The nanobody covered a largely helical surface of its target, the ribosome hibernation promoting factor from Lentisphaerota, whose sequence here may represent a single domain. Every structure and outcome below came from computation, and no binding was measured.

Target sequence: MEIIVSGRHFTVTNELKSHVEDKLNAILSDKHLKISSVRVVLSVEKNRSQAEIVVNGKNLSFEADHDAYDMYEAIDKTVLKIEHQLSKRVDKLQDHHKKDSKPVLAEEATEEAAD

Starting nanobody: DVQLVESGGGLVQAGGSLRLSCAASGFTISDYSMYWGRQAPGKGREWVSGIYADDGTIAYASSVKGRFTISRDNAKNTLYLQMNNLKPEDTALYYCVKAGPPPGGIPLSLEDYYYWGQGTQVTVSS

Predicted structure:
């Protein structure tokens, strides 16, 4: 799986790249999916940040974007949108043999927000 | 005006626990995304956990998920990180971070968008 991160009008720091890779690997590498490429475009305009993510693989394509004031929030919310699309696909494909097939990232965010 | 003062670090054995605190002044922490970052010796900075301003959503890096809990006390204007089941790889200088544009303008550099405290050292021995 190849993750390409680019920035519009700013230089993507190693911190941001690592954050993007951590979040995407967490939702994409534990699945039985053939992901070939992931393209991430980060942009800043005035006081808003946007993350756009396009995931391509064998017989699948997902894309999402999200705006926020904070770039980490924009990234995380976009990844969450991708995870939701992925979970719908994965629930149908992988599960009849496993007891513990469930979405990881979305569950944990919801649990902490309830407190 | 913005001040972030971290405390609660120290030396702890593997499997132990620490609670970090970040006393914030010059702004109201509930108005901004707040997070913890860390930097191990000789390595780059790493995002650890955050509470986002838009809706209070909490997120964690995969390496700490299930072991660390972020929280805040808005009345005390203080951010917390409860760290359980600590591992030697958690050894780092831990920073409290305020995210959000300064009033009046957005700097062109990402570094200028975030305010970092001085950090508190966490050392986990095996």
């Amino acid at each position: 799986m190849e993750i390409i991160v680019s920035g519009r009008h700013f230089t993507v720091t190693n911190e941001l790249k690592s954050h993007v890779e951590d979040k995407l690997n967490a939702i994409l590498s534990d699945k039985h999916l053939k992901i070939s490429s992931v393209r991430v475009v980060l942009s800043v305009e005035k006081n808003r940040s946007q993350a756009e993510i396009v995931v391509n693989g064998k017989n699948l394509s997902f894309e999402a974007d999200h705006d926020a004031y904070d770039m980490y929030e924009a990234i995380d919310k976009t990844v969450l949108k991708i995870e939701h699309q992925l979970s719908k696909r994965v629930d149908k494909l992988q599960d009849h043999h496993k007891k513990d097939s469930k979405p990881v990232l979305a569950e944990e965010a919801t649990e902490e927000a309830a407190d | 005006d913005v001040q972030l003062v971290e405390s609660g670090g120290g030396l702890v054995q593997a499997g132990g626990s620490l609670r970090l605190s970040c006393a914030a002044s010059g702004f109201t922490i509930s108005d901004y995304s707040m997070y913890w970052g860390r930097q191990a010796p000789g390595k780059g900075r790493e995002w650890v956990s955050g509470i986002y301003a838009d809706d209070g959503t909490i997120a964690y890096a995969s390496s700490v998920k299930g072991r660390f809990t972020i929280s805040r006390d808005n009345a005390k204007n203080t951010l917390y990180l409860q760290m359980n089941n600590l591992k030697p790889e958690d050894t780092a200088l831990y920073y409290c971070v305020k995210a959000g544009p300064p009033p009046g303008g957005i700097p062109l550099s990402l570094e200028d968008y975030y305010y970092w405290g001085q950090g508190t050292q966490v050392t986990v021995s095996s």

Residues are numbered sequentially along each chain, not by an antibody scheme. On the target, one helical stretch presented E15, L16, H19, D22 and K23, while a loop bearing Y69 and D70 led into another with M71, Y72, E73, D76 and K77. The binder's framework lay mainly against the first stretch, and its three CDR loops gathered around the second. Each mutant was made from, and compared with, the best design at that point, called the parent.

## Mutant 1: L110D

L110D, in CDR3, was predicted to be damaging. The leucine had rested against target L16, whereas the aspartate found no steady partner. The pose shifted, and binder S33 and Y114 lost their packing against target D70 and Y72, respectively. A short, charged side chain was probably a poor substitute beside a hydrophobic residue.

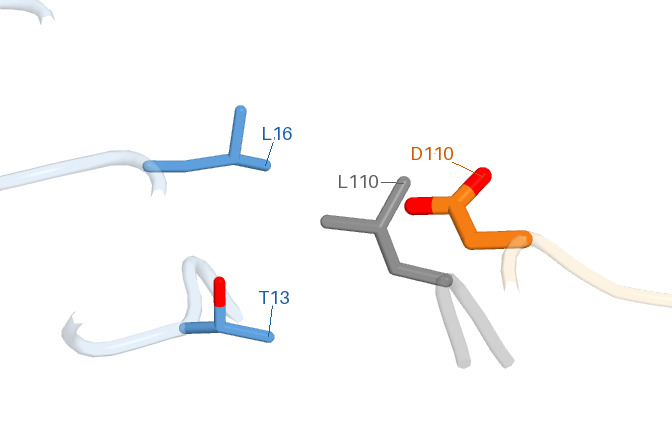
L110D near target T13 and L16, with the old side chain in gray, the new one in orange and target residues in blue. These views use one predicted model apiece and draw its polar contacts as dashes; a bond that most other predictions lack is treated as absent in the text.

## Mutant 2: L108R

The CDR3 replacement L108R was tolerated in silico, with no gain, and the parent stayed. Neither leucine nor arginine held a steady contact with the target, which may explain why so different a side chain mattered so little.

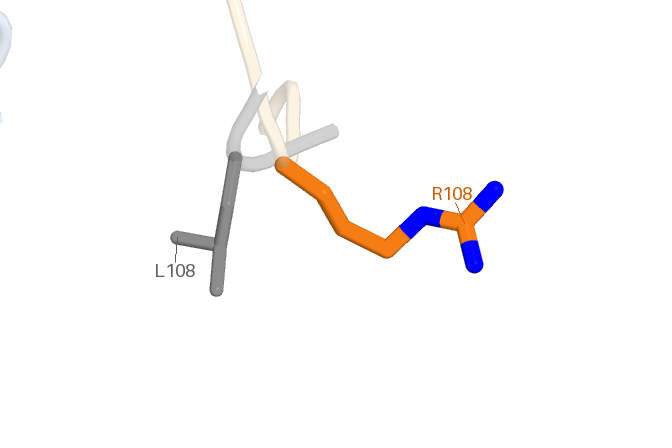
L108R, with no target residue close enough to be drawn.

## Mutant 3: A53N

A53N, in CDR2, left the prediction about level. Alanine only grazed target E73, and asparagine did the same, its amide finding no hydrogen bond across the interface. The replacement was not kept.

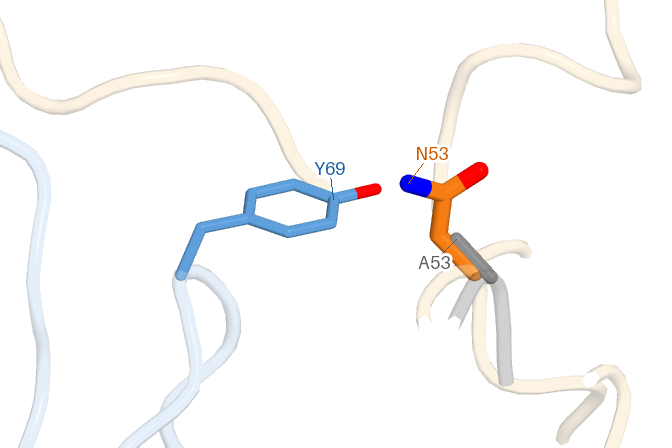
A53N beside target Y69.

## Mutant 4: Y52W

With Y52W, also in CDR2, the binder underperformed in silico. The tyrosine had nestled against target Y72, E73 and D76 and hydrogen-bonded to D76. The mutant could not be placed reliably, so its contacts were unknown. Tryptophan is aromatic too, but its greater bulk and missing hydroxyl may have spoiled the fit.

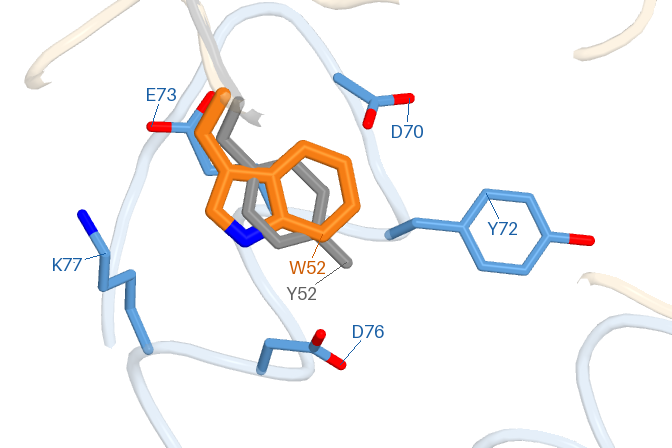
Y52W among target D70, Y72, E73, D76 and K77.

## Mutant 5: Y35R

Y35R, in CDR1, was predicted to be advantageous and became the parent. Arginine lay against target Y72, as tyrosine had. Elsewhere, binder Y113 traded its hydrogen bond to the backbone of target Y69 for contact with V44. A positive charge plausibly suited the acidic surroundings, including target D70, although no salt bridge from R35 appeared in this model.

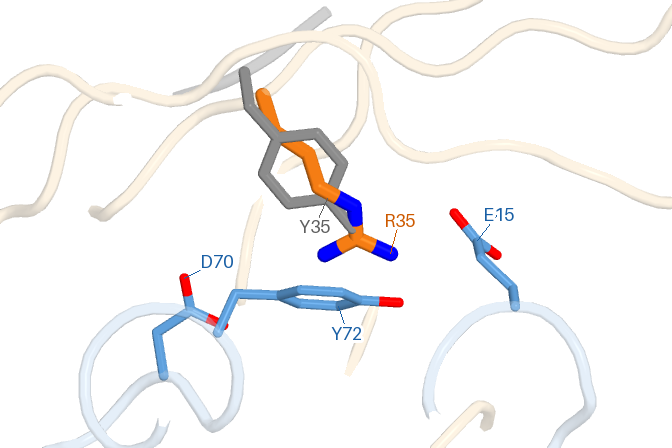
Y35R with target E15, D70 and Y72.

## Mutant 6: Y52R

A large predicted loss followed Y52R. The tyrosine's contacts with target Y72, E73 and D76 gave way to an uncertain pose. Arginine might seem a natural partner for two carboxylates, but charge apparently could not stand in for the ring and its hydroxyl.

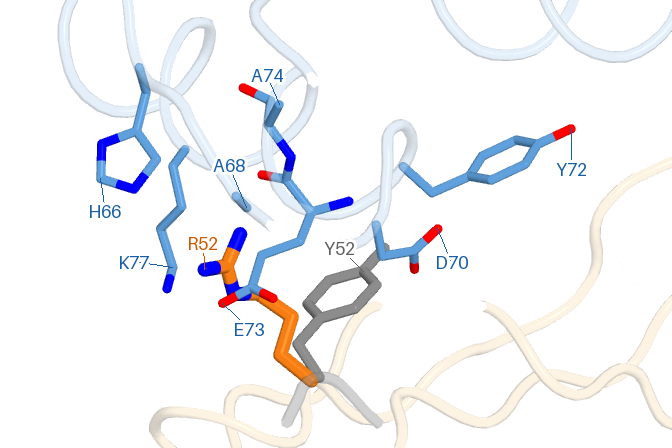
Y52R, overlaid on the parent's pose, near target D70, Y72, E73 and K77.

## Mutant 7: Y52N

Y52N was predicted to be severely damaging, and no dependable pose emerged. Asparagine can donate a hydrogen bond, but it was probably too short to reach target D76 as tyrosine had, and it offered little surface to Y72.

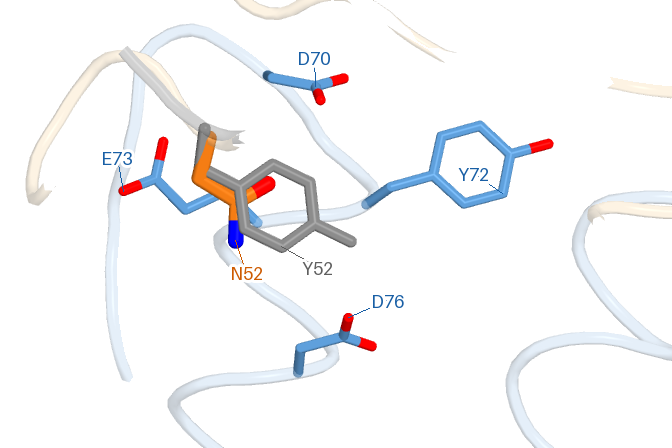
Y52N, overlaid on the parent's pose, with target D70, Y72, E73 and D76.

## Mutant 8: Y52G and P107W

Together, Y52G and the CDR3 replacement P107W underperformed by a wide margin in silico. Glycine removed the side chain that had met target Y72, E73 and D76, while tryptophan added bulk where proline had only brushed target H9. The pose was unresolved. The earlier results made Y52G a likely cause, but the two effects could not be separated.

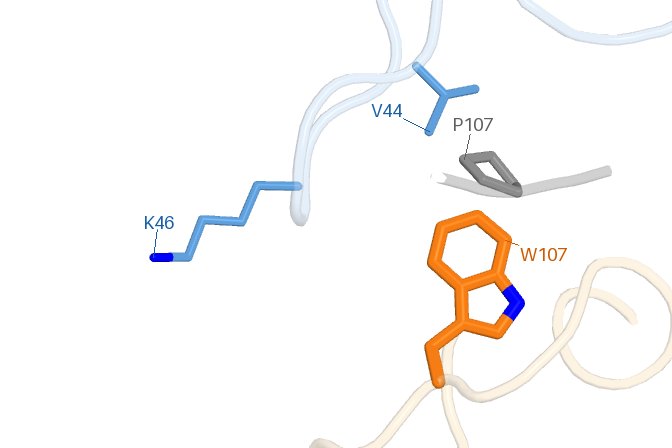
P107W, overlaid on the parent's pose, near target V44 and K46.

## Mutant 9: R35F

R35F brought a large predicted loss. Phenylalanine still touched target Y72, and binder Y114 gained packing against target D70, but binder S33 and L110 lost their contacts with target D70 and F10, respectively. Since arginine had now outperformed both tyrosine and phenylalanine, its charge or flexibility seemed to add something beyond contact with Y72.

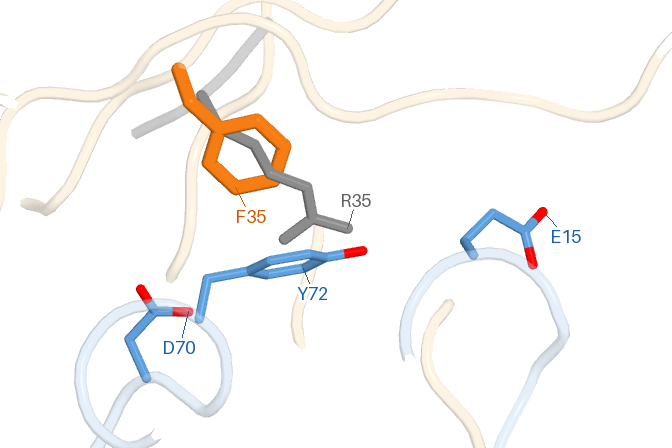
R35F with target E15, D70 and Y72.

## Mutant 10: L108V

L108V was predicted to be neutral and was not carried forward. In this parent the leucine skimmed target F10 and T11, while the shorter valine made no lasting contact. Binder Y113 left target V44 to lie against Y69 and hydrogen-bond to the backbone of N47. As with arginine, position 108 appeared to contribute little.

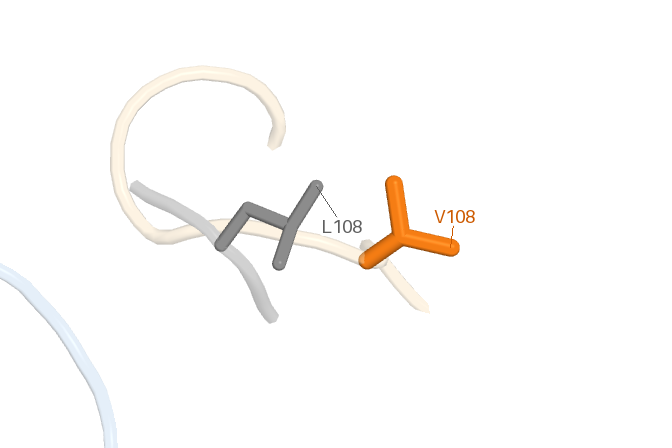
L108V, with the parent overlaid on the mutant's pose and no target residue near enough to be drawn.

## Mutant 11: D54E and Y113S

The pairing of D54E in CDR2 with Y113S in CDR3 outperformed the parent in silico, and both were kept. Aspartate had formed a salt bridge with target R48. Glutamate, one carbon longer, instead bridged to target K77, hydrogen-bonded to H66 and made a backbone hydrogen bond with E73. Both acids sat against E73 despite its like charge.

Serine at 113 gave up the tyrosine's contact with target V44, and binder Y114 lost its packing against target Y72. The glutamate's new polar contacts offered a plausible explanation for the gain, but neither replacement was tested alone.

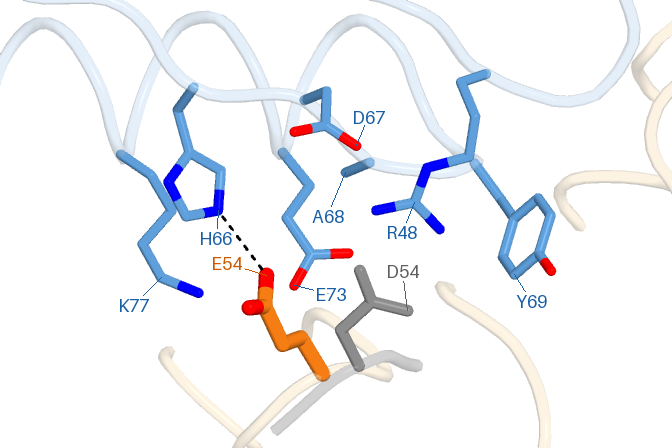
D54E among target R48, H66, E73 and K77.

## Mutant 12: S33R

S33R, in CDR1, was predicted to be highly damaging. The serine had tucked against target D70 and hydrogen-bonded to E73, and with arginine the binder had no trustworthy pose. The charge was complementary, so a lack of room was the likelier problem.

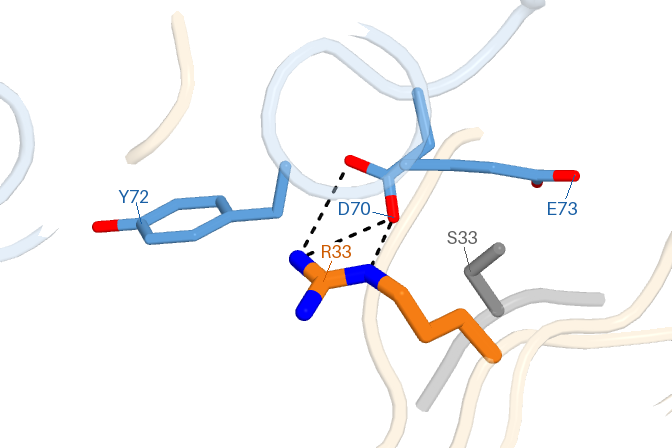
S33R near target D70, Y72 and E73.

## Mutant 13: S33V

The S33V mutant fell far below the parent in silico. Valine stayed against target D70 but had no hydroxyl to offer E73. Binder R45 lost its packing against target E15, and binder Y114 its hydrogen bond to the backbone of target M71. A salt bridge appeared between binder R35 and target D70 but did not compensate. Both replacements at position 33 suggested a need for a small hydrogen-bond donor.

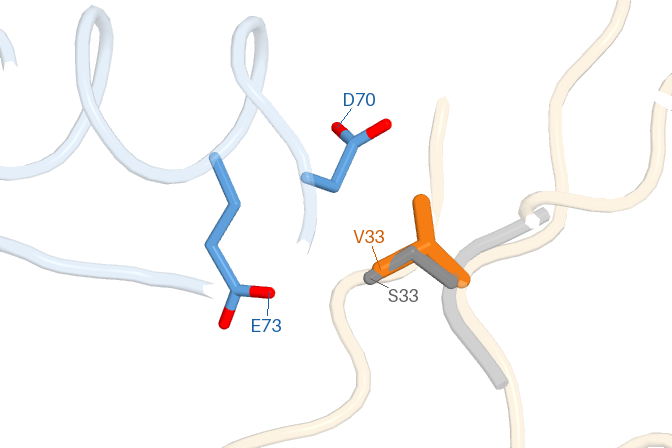
S33V beside target D70 and E73.

## Mutant 14: A99E and P102L

Combining A99E and P102L in CDR3 gave a steep predicted loss. Alanine had lain against target D70 and proline against N47, but the mutant's placement was uncertain. Glutamate may have been crowded and repelled by D70, and removing proline may have loosened the loop. Either or both could have been responsible.

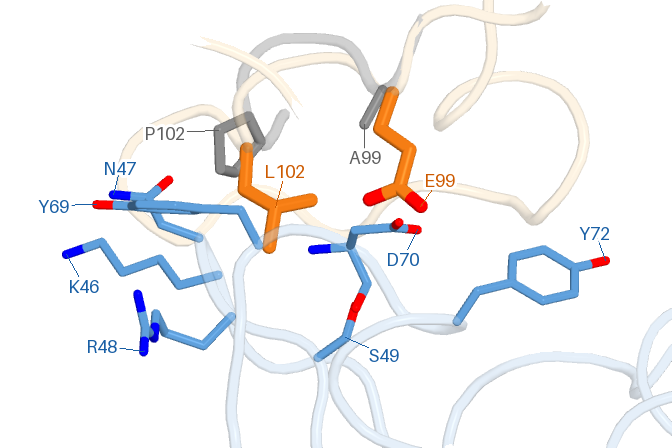
A99E and P102L, overlaid on the parent's pose, near target N47, Y69, D70 and Y72.

## Mutant 15: Y52W

Y52W, now made in a parent carrying R35, E54 and S113, underperformed sharply in silico. Once more, the tyrosine's fit against target Y72, E73 and D76 gave way to an unreliable pose. The intervening replacements had apparently done nothing to accommodate the larger ring.

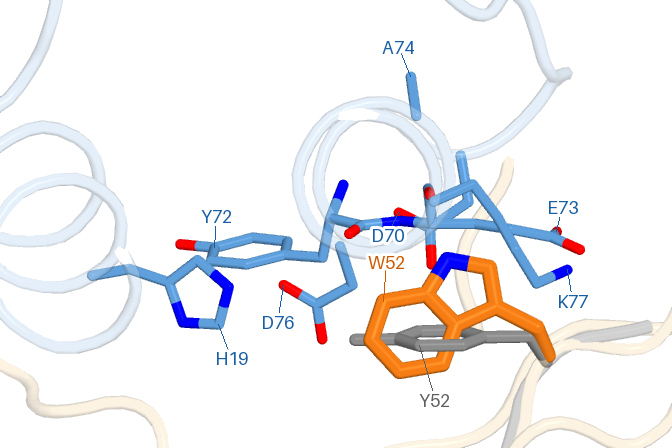
Y52W, overlaid on the parent's pose, among target Y72, E73, D76 and K77.

## Mutant 16: Y52E and Y114K

Y52E with the CDR3 replacement Y114K was predicted to be very damaging, and the complex could not be modelled with confidence. Glutamate put a negative charge where Y52 had met target E73 and D76. Lysine displaced a tyrosine that had hydrogen-bonded to target D70 and the backbone of M71. Both could have hurt, and their shares remained unknown.

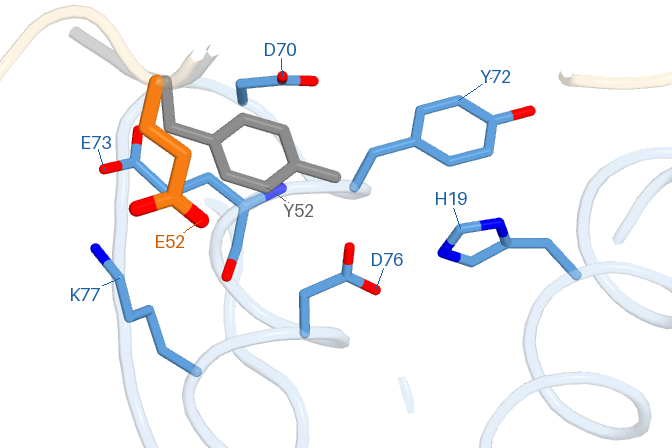
Y52E, overlaid on the parent's pose, near target Y72, E73, D76 and K77.

## Mutant 17: T57L

T57L, in CDR2, gave a predicted gain and was kept. Threonine had touched target K77, and leucine preserved that contact while also reaching L80. The longer nonpolar side chain probably buried more surface against the lysine's hydrocarbon stem and the target leucine.

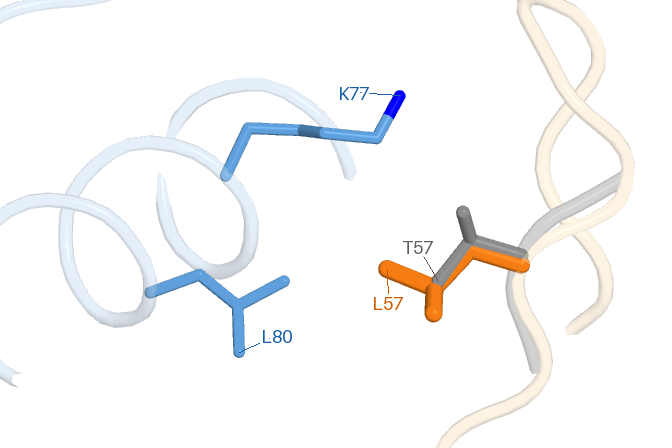
T57L against target K77 and L80.

## The resulting design

Mutant 17 was the best design overall. It carried Y35R, D54E, Y113S and T57L, far outperformed the start in silico, and had a confidently predicted interface in which binder R35 formed a salt bridge with target D70.

Final nanobody: DVQLVESGGGLVQAGGSLRLSCAASGFTISDYSMRWGRQAPGKGREWVSGIYAEDGLIAYASSVKGRFTISRDNAKNTLYLQMNNLKPEDTALYYCVKAGPPPGGIPLSLEDSYYWGQGTQVTVSS

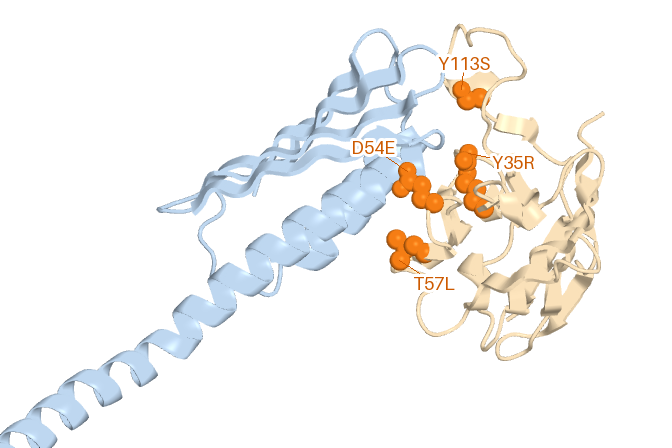
The final complex, with the target in pale blue, the binder in pale orange and side chains that differ from the start as orange spheres.

## What the predictions favored

The predictions favored a close fit around target D70, Y72, E73, D76 and K77. On the binder, that meant tyrosine at 52 to meet Y72 and hydrogen-bond to D76, a small serine at 33 to hydrogen-bond to E73, and arginine at 35 beside D70 and Y72. Leucine suited 57, against target K77 and L80, and 110, against target F10, L16 and M71. Glutamate at 54 reached target H66 and K77, though its predicted benefit was seen only together with S113.

Binder A99, P102 and Y114 also contacted the target but were changed only in pairs, so the case for keeping each was less certain. Framework W47, Y60 and S62 met the target helix bearing H19, D22 and K23 and were never varied. Binder positions 53 and 108 accepted the replacements tried without benefit.

The predictions argued against every tested substitute for binder Y52, against arginine or valine at 33, against returning to an aromatic ring at 35, and against aspartate at 110. Even on this acidic patch, positive charge was favored only selectively: arginine was predicted to help at 35 and to do great harm at 33 and 52.